# Editing a minibinder against Ribonuclease Trv

The target is Ribonuclease Trv from Hypocrea rufa: ASKTCPSNTPLSCHNTTVVQDTCCFIPSGQLLQTQFWDTDPSTGPSDSWTIHGLWPDNCDGSFPQTCDASRAYTNITDILTAMGADDTLQYMQTYWKDYQGNDESFWEHEWGKHGTCITTLDPGCYDDYVPTEEAADFFSKTVSLFKTLPTYQWLADAGITPDGSKSYALDDIQSALSQQHGAEVTLGCDGKTLNEVWYHFNVKGSLQDGQFVAAEPDGAKSTCPDDVYYDPKK

We start from this 68-residue minibinder: RKLTRTERILIKLLRDLQEAFGERFPGARLYRYGHFLSSGLSEYENDPEFRRYAALNREIREILGLNR

This is the structural model for those sequences.
Amino acid sequence: ASKTCPSNTPLSCHNTTVVQDTCCFIPSGQLLQTQFWDTDPSTGPSDSWTIHGLWPDNCDGSFPQTCDASRAYTNITDILTAMGADDTLQYMQTYWKDYQGNDESFWEHEWGKHGTCITTLDPGCYDDYVPTEEAADFFSKTVSLFKTLPTYQWLADAGITPDGSKSYALDDIQSALSQQHGAEVTLGCDGKTLNEVWYHFNVKGSLQDGQFVAAEPDGAKSTCPDDVYYDPKK
Amino acid sequence: RKLTRTERILIKLLRDLQEAFGERFPGARLYRYGHFLSSGLSEYENDPEFRRYAALNREIREILGLNR
Repeated sequence: ASKTCPSNTPLSCHNTTVVQDTCCFIPSGQLLQTQFWDTDPSTGPSDSWTIHGLWPDNCDGSFPQTCDASRAYTNITDILTAMGADDTLQYMQTYWKDYQGNDESFWEHEWGKHGTCITTLDPGCYDDYVPTEEAADFFSKTVSLFKTLPTYQWLADAGITPDGSKSYALDDIQSALSQQHGAEVTLGCDGKTLNEVWYHFNVKGSLQDGQFVAAEPDGAKSTCPDDVYYDPKK
Repeated sequence: RKLTRTERILIKLLRDLQEAFGERFPGARLYRYGHFLSSGLSEYENDPEFRRYAALNREIREILGLNR
């Protein structure tokens, strides 16, 4: 089981000195929960965004990648089943979709490239470590965090629904989401069509049991034009 | 946070490139999970111009920190 962390750990990216215990503090400490809106081909339910990932960005807006090739696991489905994360897996099969249908390969990419760069998931941060349990923790946290970020509903509550007959001001989309999240979001487009959102957090503690605090983006910026299409899924 | 001059230029170029790509190669999709070139859905996969457009798109996205 992962190490229990004290309540007085500094907020990530807000420390004034190097923090030695990286089992309870994430040095690449801007965590991004990211989502797709795919319509061609469409993925997931017609009234939900889908998970892209959970990424540790450095505090200057750059990001590490592929930090431990020895832990780049290749059978995520079996890992989640073996670790007793069947509910997480079942959820991912609906809400964490590859647009070409290769969901497990997509999950392996996200774990190997991004999950291995979150130091609180290092095996040395676990009491009585069971091989691969840290990967199950990564996916379970990603799912639980995604469930707190209902992008479709937040947009719908602001009167912004998928509608192929009109465009929406990017500022209206930003306002609707930032009001709910508590910080600016990064919005991505495929051309003029809204396709991606990134929610930024800093963390007090570990990925596994820390407090996630909404944060202003430190890195990549919105690429969308001032007016965007929000297309229905087929 | 304000865009730098370089970022503004690259974002505009990325949009213009994606528009030109869609006109030149209708129905094609660029790959986006930090990998280049679409697979399985593109009849243009072996077209040298398609691959050049895809490579340019990937390079711009890399500079902008978008290839995740």

Every structure and outcome here is a model's prediction, and none comes from an experiment.

1. The starting design is our first reference, the best design so far. We make three binder loop edits: R to F at position 32, L to Y at 41 and N to D at 46. R32 rests on target F36 and forms a salt bridge with target D38, while the others have no steady partner. The combination is predicted to be harmful. No reliable pose emerges, so we cannot say which edit is responsible.

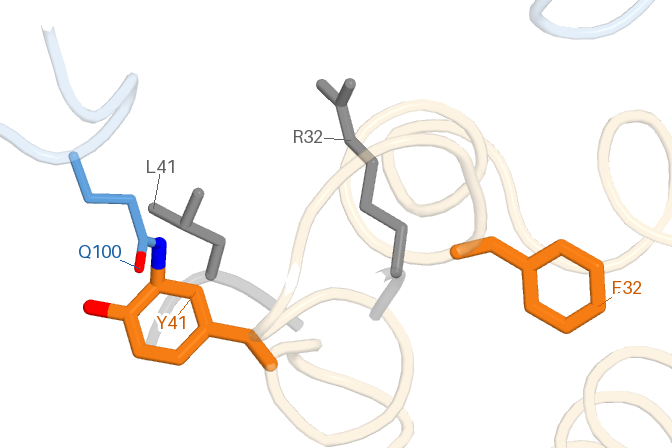
R to F at 32 and L to Y at 41 near target Q100, with the old binder overlaid on the new pose, old side chains gray, new ones orange and target residues blue. Dashes in these pictures mark polar contacts in a single prediction; the description keeps to bonds found in a majority of the models.

2. Next come Y to L at loop position 33 and S to H at 39. Y33 lies against target F36, F106 and H109 and hydrogen-bonds to D98, while binder S39 grazes target Q100. We get a large predicted loss. The binder cannot be placed confidently, and the edits' effects cannot be separated.

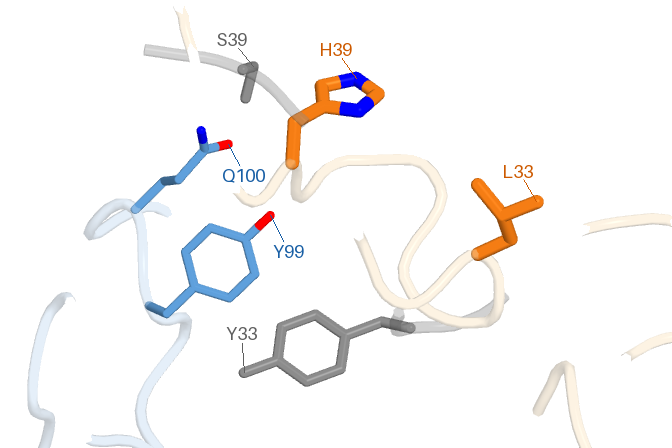
Y to L at 33 and S to H at 39, overlaid in the new pose, with target Y99 and Q100.

3. This candidate combines L to R at position 3, R to E at 5 in the first helix, and Y to H at 31. Only L3 has a steady partner, target K221. The set is predicted to be harmful, with some doubt. R3 now hydrogen-bonds to the backbone of target S222, and H31 to target Y99. The pose shifts and binder R1 leaves target G219 and K221, which may offset those new bonds.

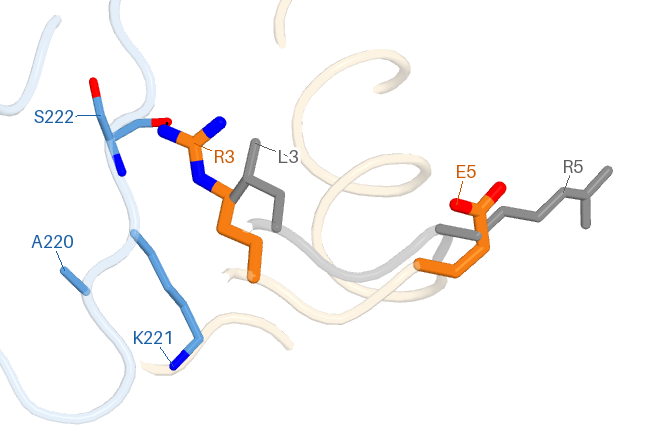
L to R at 3 and R to E at 5, with target A220, K221 and S222.

4. Consider Y to I at position 33, removing the ring that meets target F36, D98, F106 and H109. The edit is predicted to be harmless, and the reference stays. I33 has no steady contact, while binder R1 finds a salt bridge to target E184, perhaps compensating. Losing the ring therefore seems insufficient to explain candidate 2.

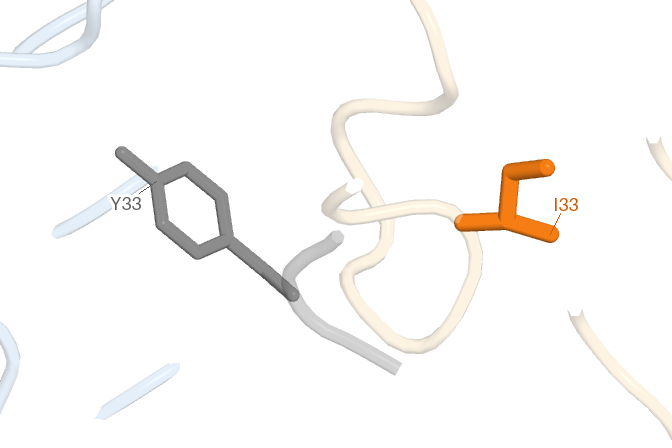
Y to I at 33, overlaid in the new pose, with no target residue close enough to draw.

5. In the opening loop, we edit L to A at position 3, where leucine leans on target K221. This is a predicted gain, and it becomes the reference. Alanine still reaches K221, and the backbone hydrogen bond to that lysine passes from binder K2 to R1. A smaller side chain may let the loop settle more comfortably.

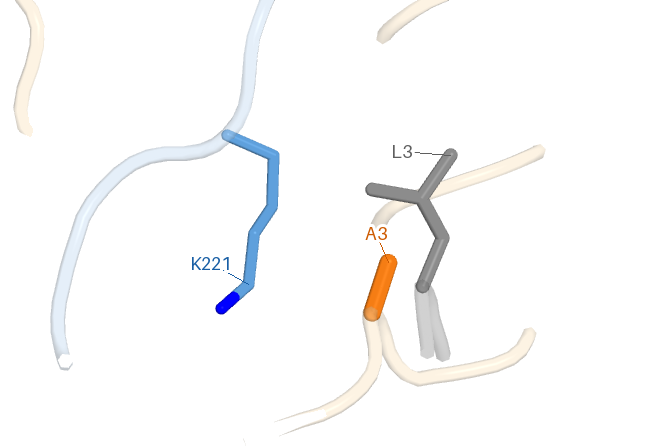
L to A at 3, beside target K221.

6. Now take H to Y at position 35, a loop residue that only brushes target H109. The prediction is a loss. Y35 finds no steady partner, and binder R68 loses its backbone hydrogen bond to H109. The larger ring may fit poorly with the loop as it stands.

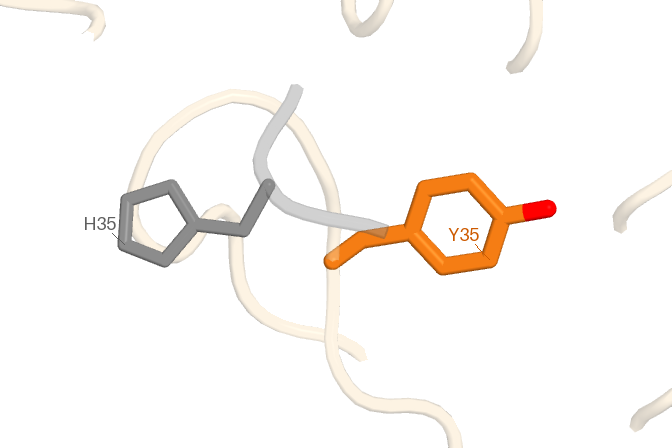
H to Y at 35, overlaid in the new pose, with no target residue in drawing range.

7. We try R to Y at position 32, where arginine touches target F36 and Y99 and pairs with D38. The predicted effect is neutral, so we keep the reference. Tyrosine lies against target Y99 and hydrogen-bonds to D38 and N195. These bonds plausibly replace the salt bridge, suggesting that a positive charge is optional here.

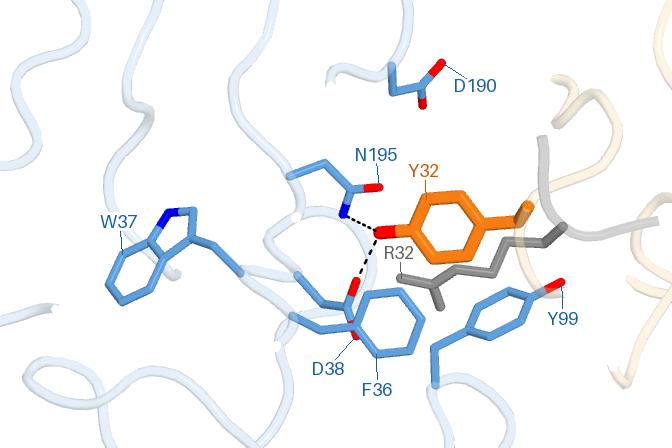
R to Y at 32, among target F36, D38, Y99 and N195.

8. Near the binder's tail, we edit G to F at position 65. This loop glycine lightly touches target F63, W198 and A220. The edit is predicted to be very harmful, and no dependable pose remains. A bulky ring may lack room here, or the tail may need a backbone bend that glycine makes easily.

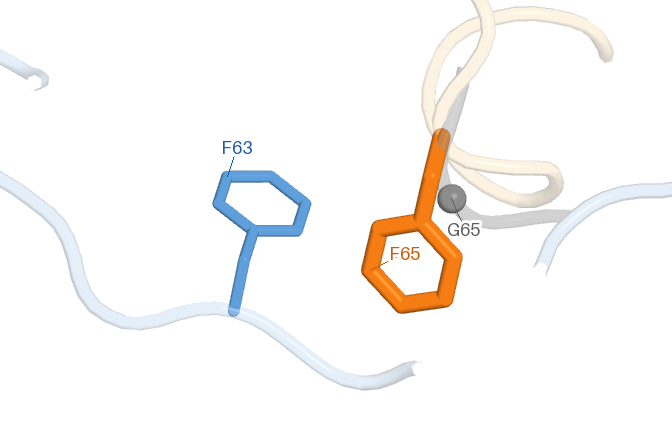
G to F at 65, beside target F63.

9. This candidate replaces three loop arginines: R to I at position 29, R to H at 32 and R to I at 68. R29 bonds to the backbone of target D40, and R32 pairs with target D38. R68 sits against target W55, F63, H114 and W198 and pairs with D57. A large predicted loss follows, with no trustworthy pose. Removing positive partners from an acidic surface is a plausible cause, though no single edit is isolated.

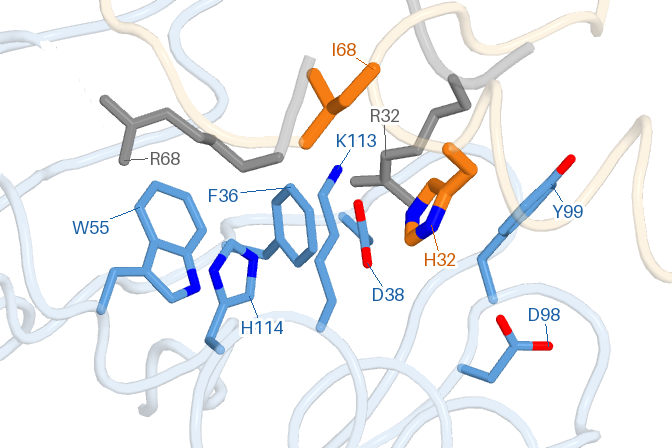
R to I at 68 and R to H at 32, with target F36, D38, W55 and H114.

10. Back at the contact with target K221, we edit A to M at position 3. It is predicted to be harmless, and alanine stays. Methionine touches the same lysine. Since this long, flexible chain is tolerated, leucine's drawback may be its branched shape more than its size.

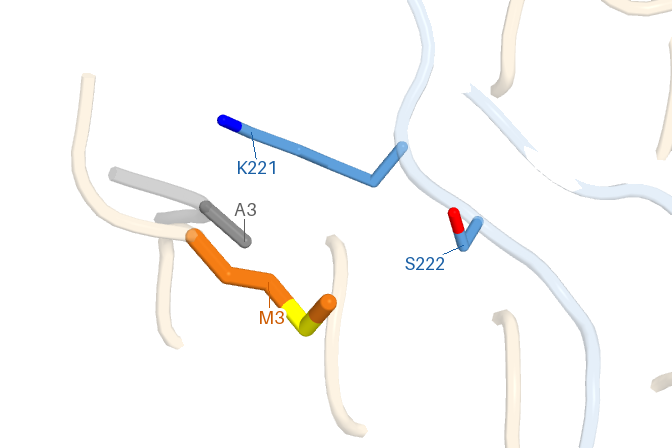
A to M at 3, with target K221 and S222.

11. Here we combine H to K at position 35, S to Y at 39 and G to I at 40. In this loop, H35 skims target H109, G40 skims target Q100, and S39 has no steady partner. Together they are predicted to be very harmful. The pose becomes uncertain, so contacts offer no explanation, though replacing glycine could strain the loop.

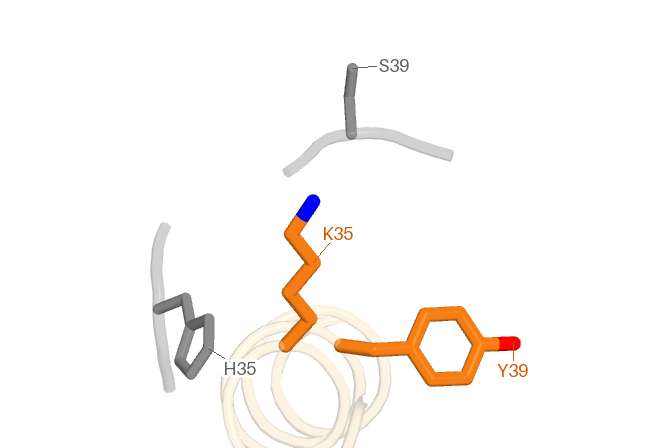
H to K at 35 and S to Y at 39, overlaid in the new pose, with no target residue near enough to show.

12. In the same loop come Y to P at position 31, H to Y at 35 and F to M at 36. Y31 has no steady contact, H35 brushes target H109, and the binder's F36 rests on target S105 and F106. The set is predicted to be helpful and becomes the reference. Y35 now presses against target H109, while P31 and M36 hold no steady contact. Tyrosine alone is a predicted loss in candidate 6, so its new neighbors may reshape the loop to accommodate it.

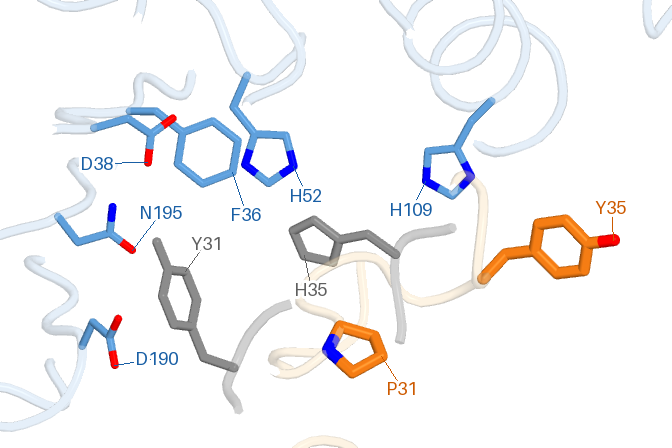
H to Y at 35 and Y to P at 31, with target F36, D38, H52 and H109.

13. We then edit R to P at position 32 and L to P at 37. R32 touches target F36 and Y99 and pairs with D38, while binder L37 grazes target S105. The result is a predicted gain, and both prolines join the reference. P32 sits against target F36 and Y99, and P37 lightly meets target Q100 and N102. Binder R29 takes over the D38 salt bridge and bonds to target N195. Proline restricts the backbone, which may hold the loop in a suitable shape.

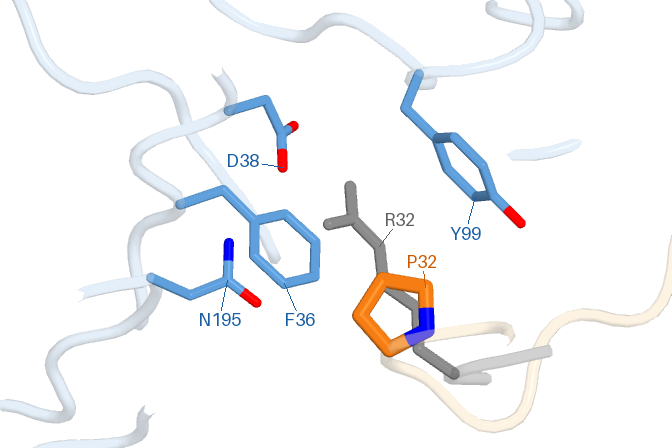
R to P at 32, among target F36, D38, Y99 and N195.

14. The edit R to D at position 1 reverses a charge. R1 bonds through its backbone to target K221, placing like charges close together. The prediction shows no real change, and R1 stays. Aspartate only skims target P217 and K221, while binder E7 pairs with that lysine. Reduced repulsion may be balanced by lost contact.

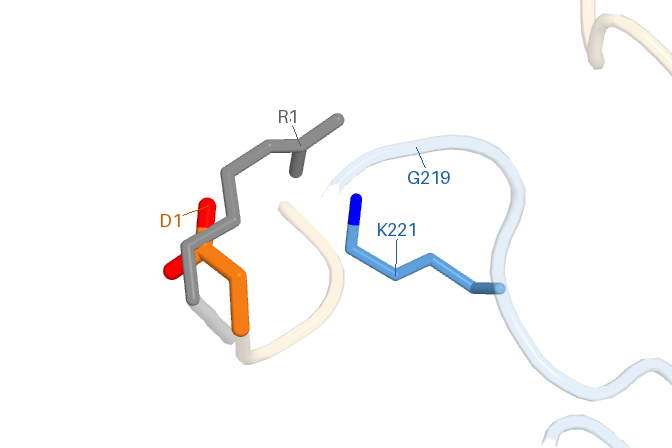
R to D at 1, near target G219 and K221.

15. Now we make P to R at position 32, where proline lies against target F36 and Y99. This is predicted to be harmful. Arginine keeps those contacts and pairs with target D38, but binder R29 gives up target D38, D190 and N195 for D40. This single edit supports a role for P32, probably in leaving the acidic site open to R29.

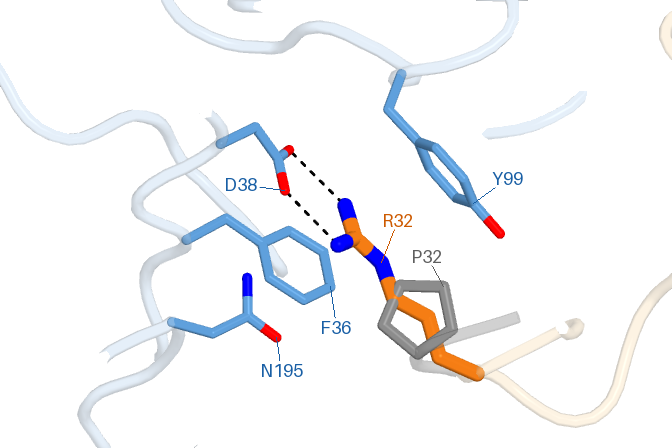
P to R at 32, with target F36, D38, Y99 and N195.

16. Further along the loop is S to A at position 42, where serine just reaches target Q100. We see a slight predicted loss. Alanine touches Q100 just as lightly, but binder Y35 leaves target N102 and binder R68 loses its backbone bond to target H114. The cost may be indirect.

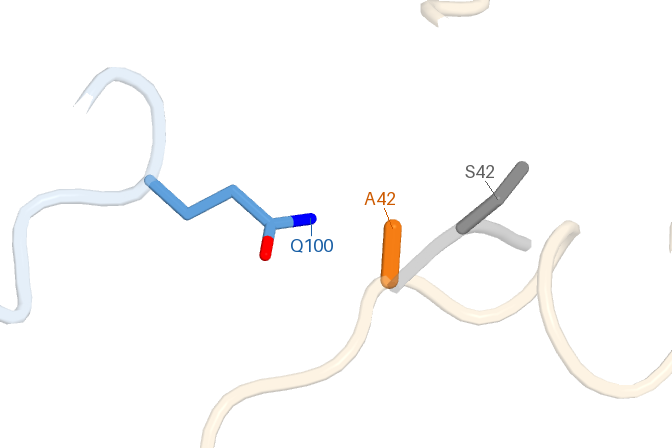
S to A at 42, beside target Q100.

17. At the same light contact with target Q100, we try S to Y at position 42. This one is predicted to be harmless, and serine stays. Tyrosine only grazes target Y99 and Q100, so there seems to be room for a ring but little for it to grip.

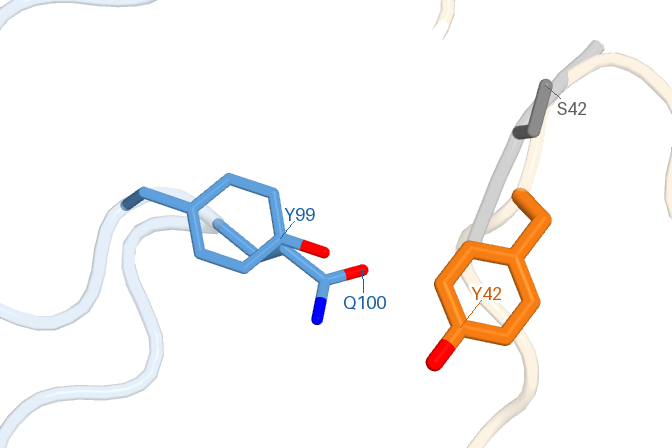
S to Y at 42, near target Y99 and Q100.

18. This candidate has R to N at position 15 and Q to Y at 18, both in the first helix, plus R to N at 29. R15 and Q18 hydrogen-bond to the target backbone at T223 and G191, respectively. R29 pairs with target D38 and D190 and bonds to N195. The predicted loss is large. N15 touches target G191, Y18 target D190 and G191, and N29 target Y99, but those polar bonds are gone. Simple contact apparently cannot replace them, although each edit's share is unknown.

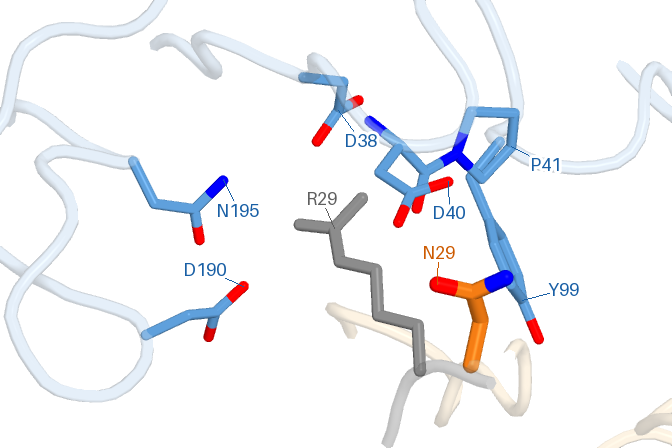
R to N at 29, among target D38, D40, Y99, D190 and N195.

19. We pair Y to N at position 33 with P to Q at 37. Y33 lies against target F36, Y99 and F106 and bonds to D98, while binder P37 brushes target Q100 and N102. The pair is predicted to be harmful. N33 keeps only target F36, while Q37 gains a hydrogen bond to target N102. Reduced aromatic packing or a looser loop could be responsible, but candidate 4 cautions against blaming the ring alone.

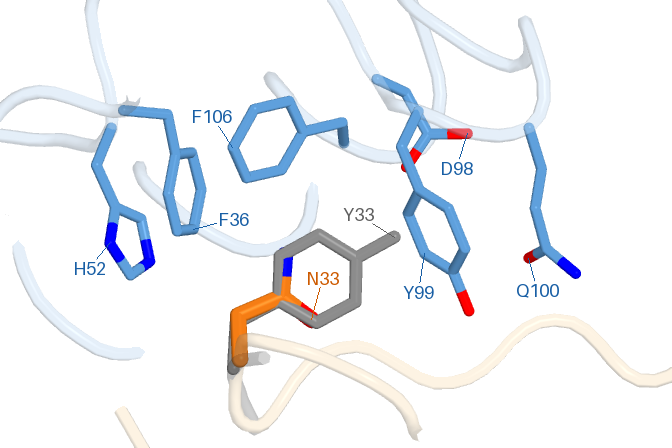
Y to N at 33, with target F36, D98, Y99 and F106.

The best design is candidate 13, a large predicted gain over the start, with a confidently modelled interface. It carries A3, P31, P32, Y35, M36 and P37: RKATRTERILIKLLRDLQEAFGERFPGARLPPYGYMPSSGLSEYENDPEFRRYAALNREIREILGLNR

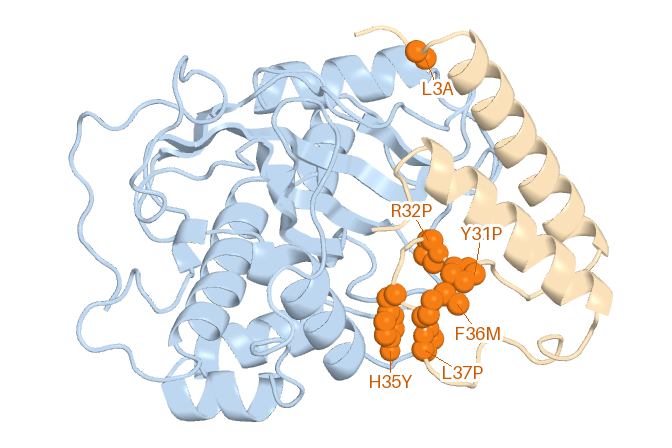
The final complex, with the target pale blue, the binder pale orange and side chains that differ from the start as orange spheres.

So what does this target want? The predictions favor binder arginines beside its acidic residues: R29 at target D38 and D190, and R68 at target D57, among the rings of W55, F63, H114 and W198. They also favor long hydrogen-bond donors, binder R15 and Q18, reaching the target backbone. Support for all four comes from contacts and grouped edits.

In the binder's central loop, the predictions favor proline at 32, against target F36 and Y99. Tyrosine at 35 meets target N102, S105, F106 and H109, but is favored only alongside neighboring edits. Tyrosine at 33 packs broadly, although isoleucine is tolerated in the starting design. At position 3, alanine or methionine is preferred to leucine beside target K221.

The predictions argue against a bulky ring at binder position 65, stripping several polar anchors at once, and restoring arginine at 32 in the proline-rich loop, where it appears to compete with R29.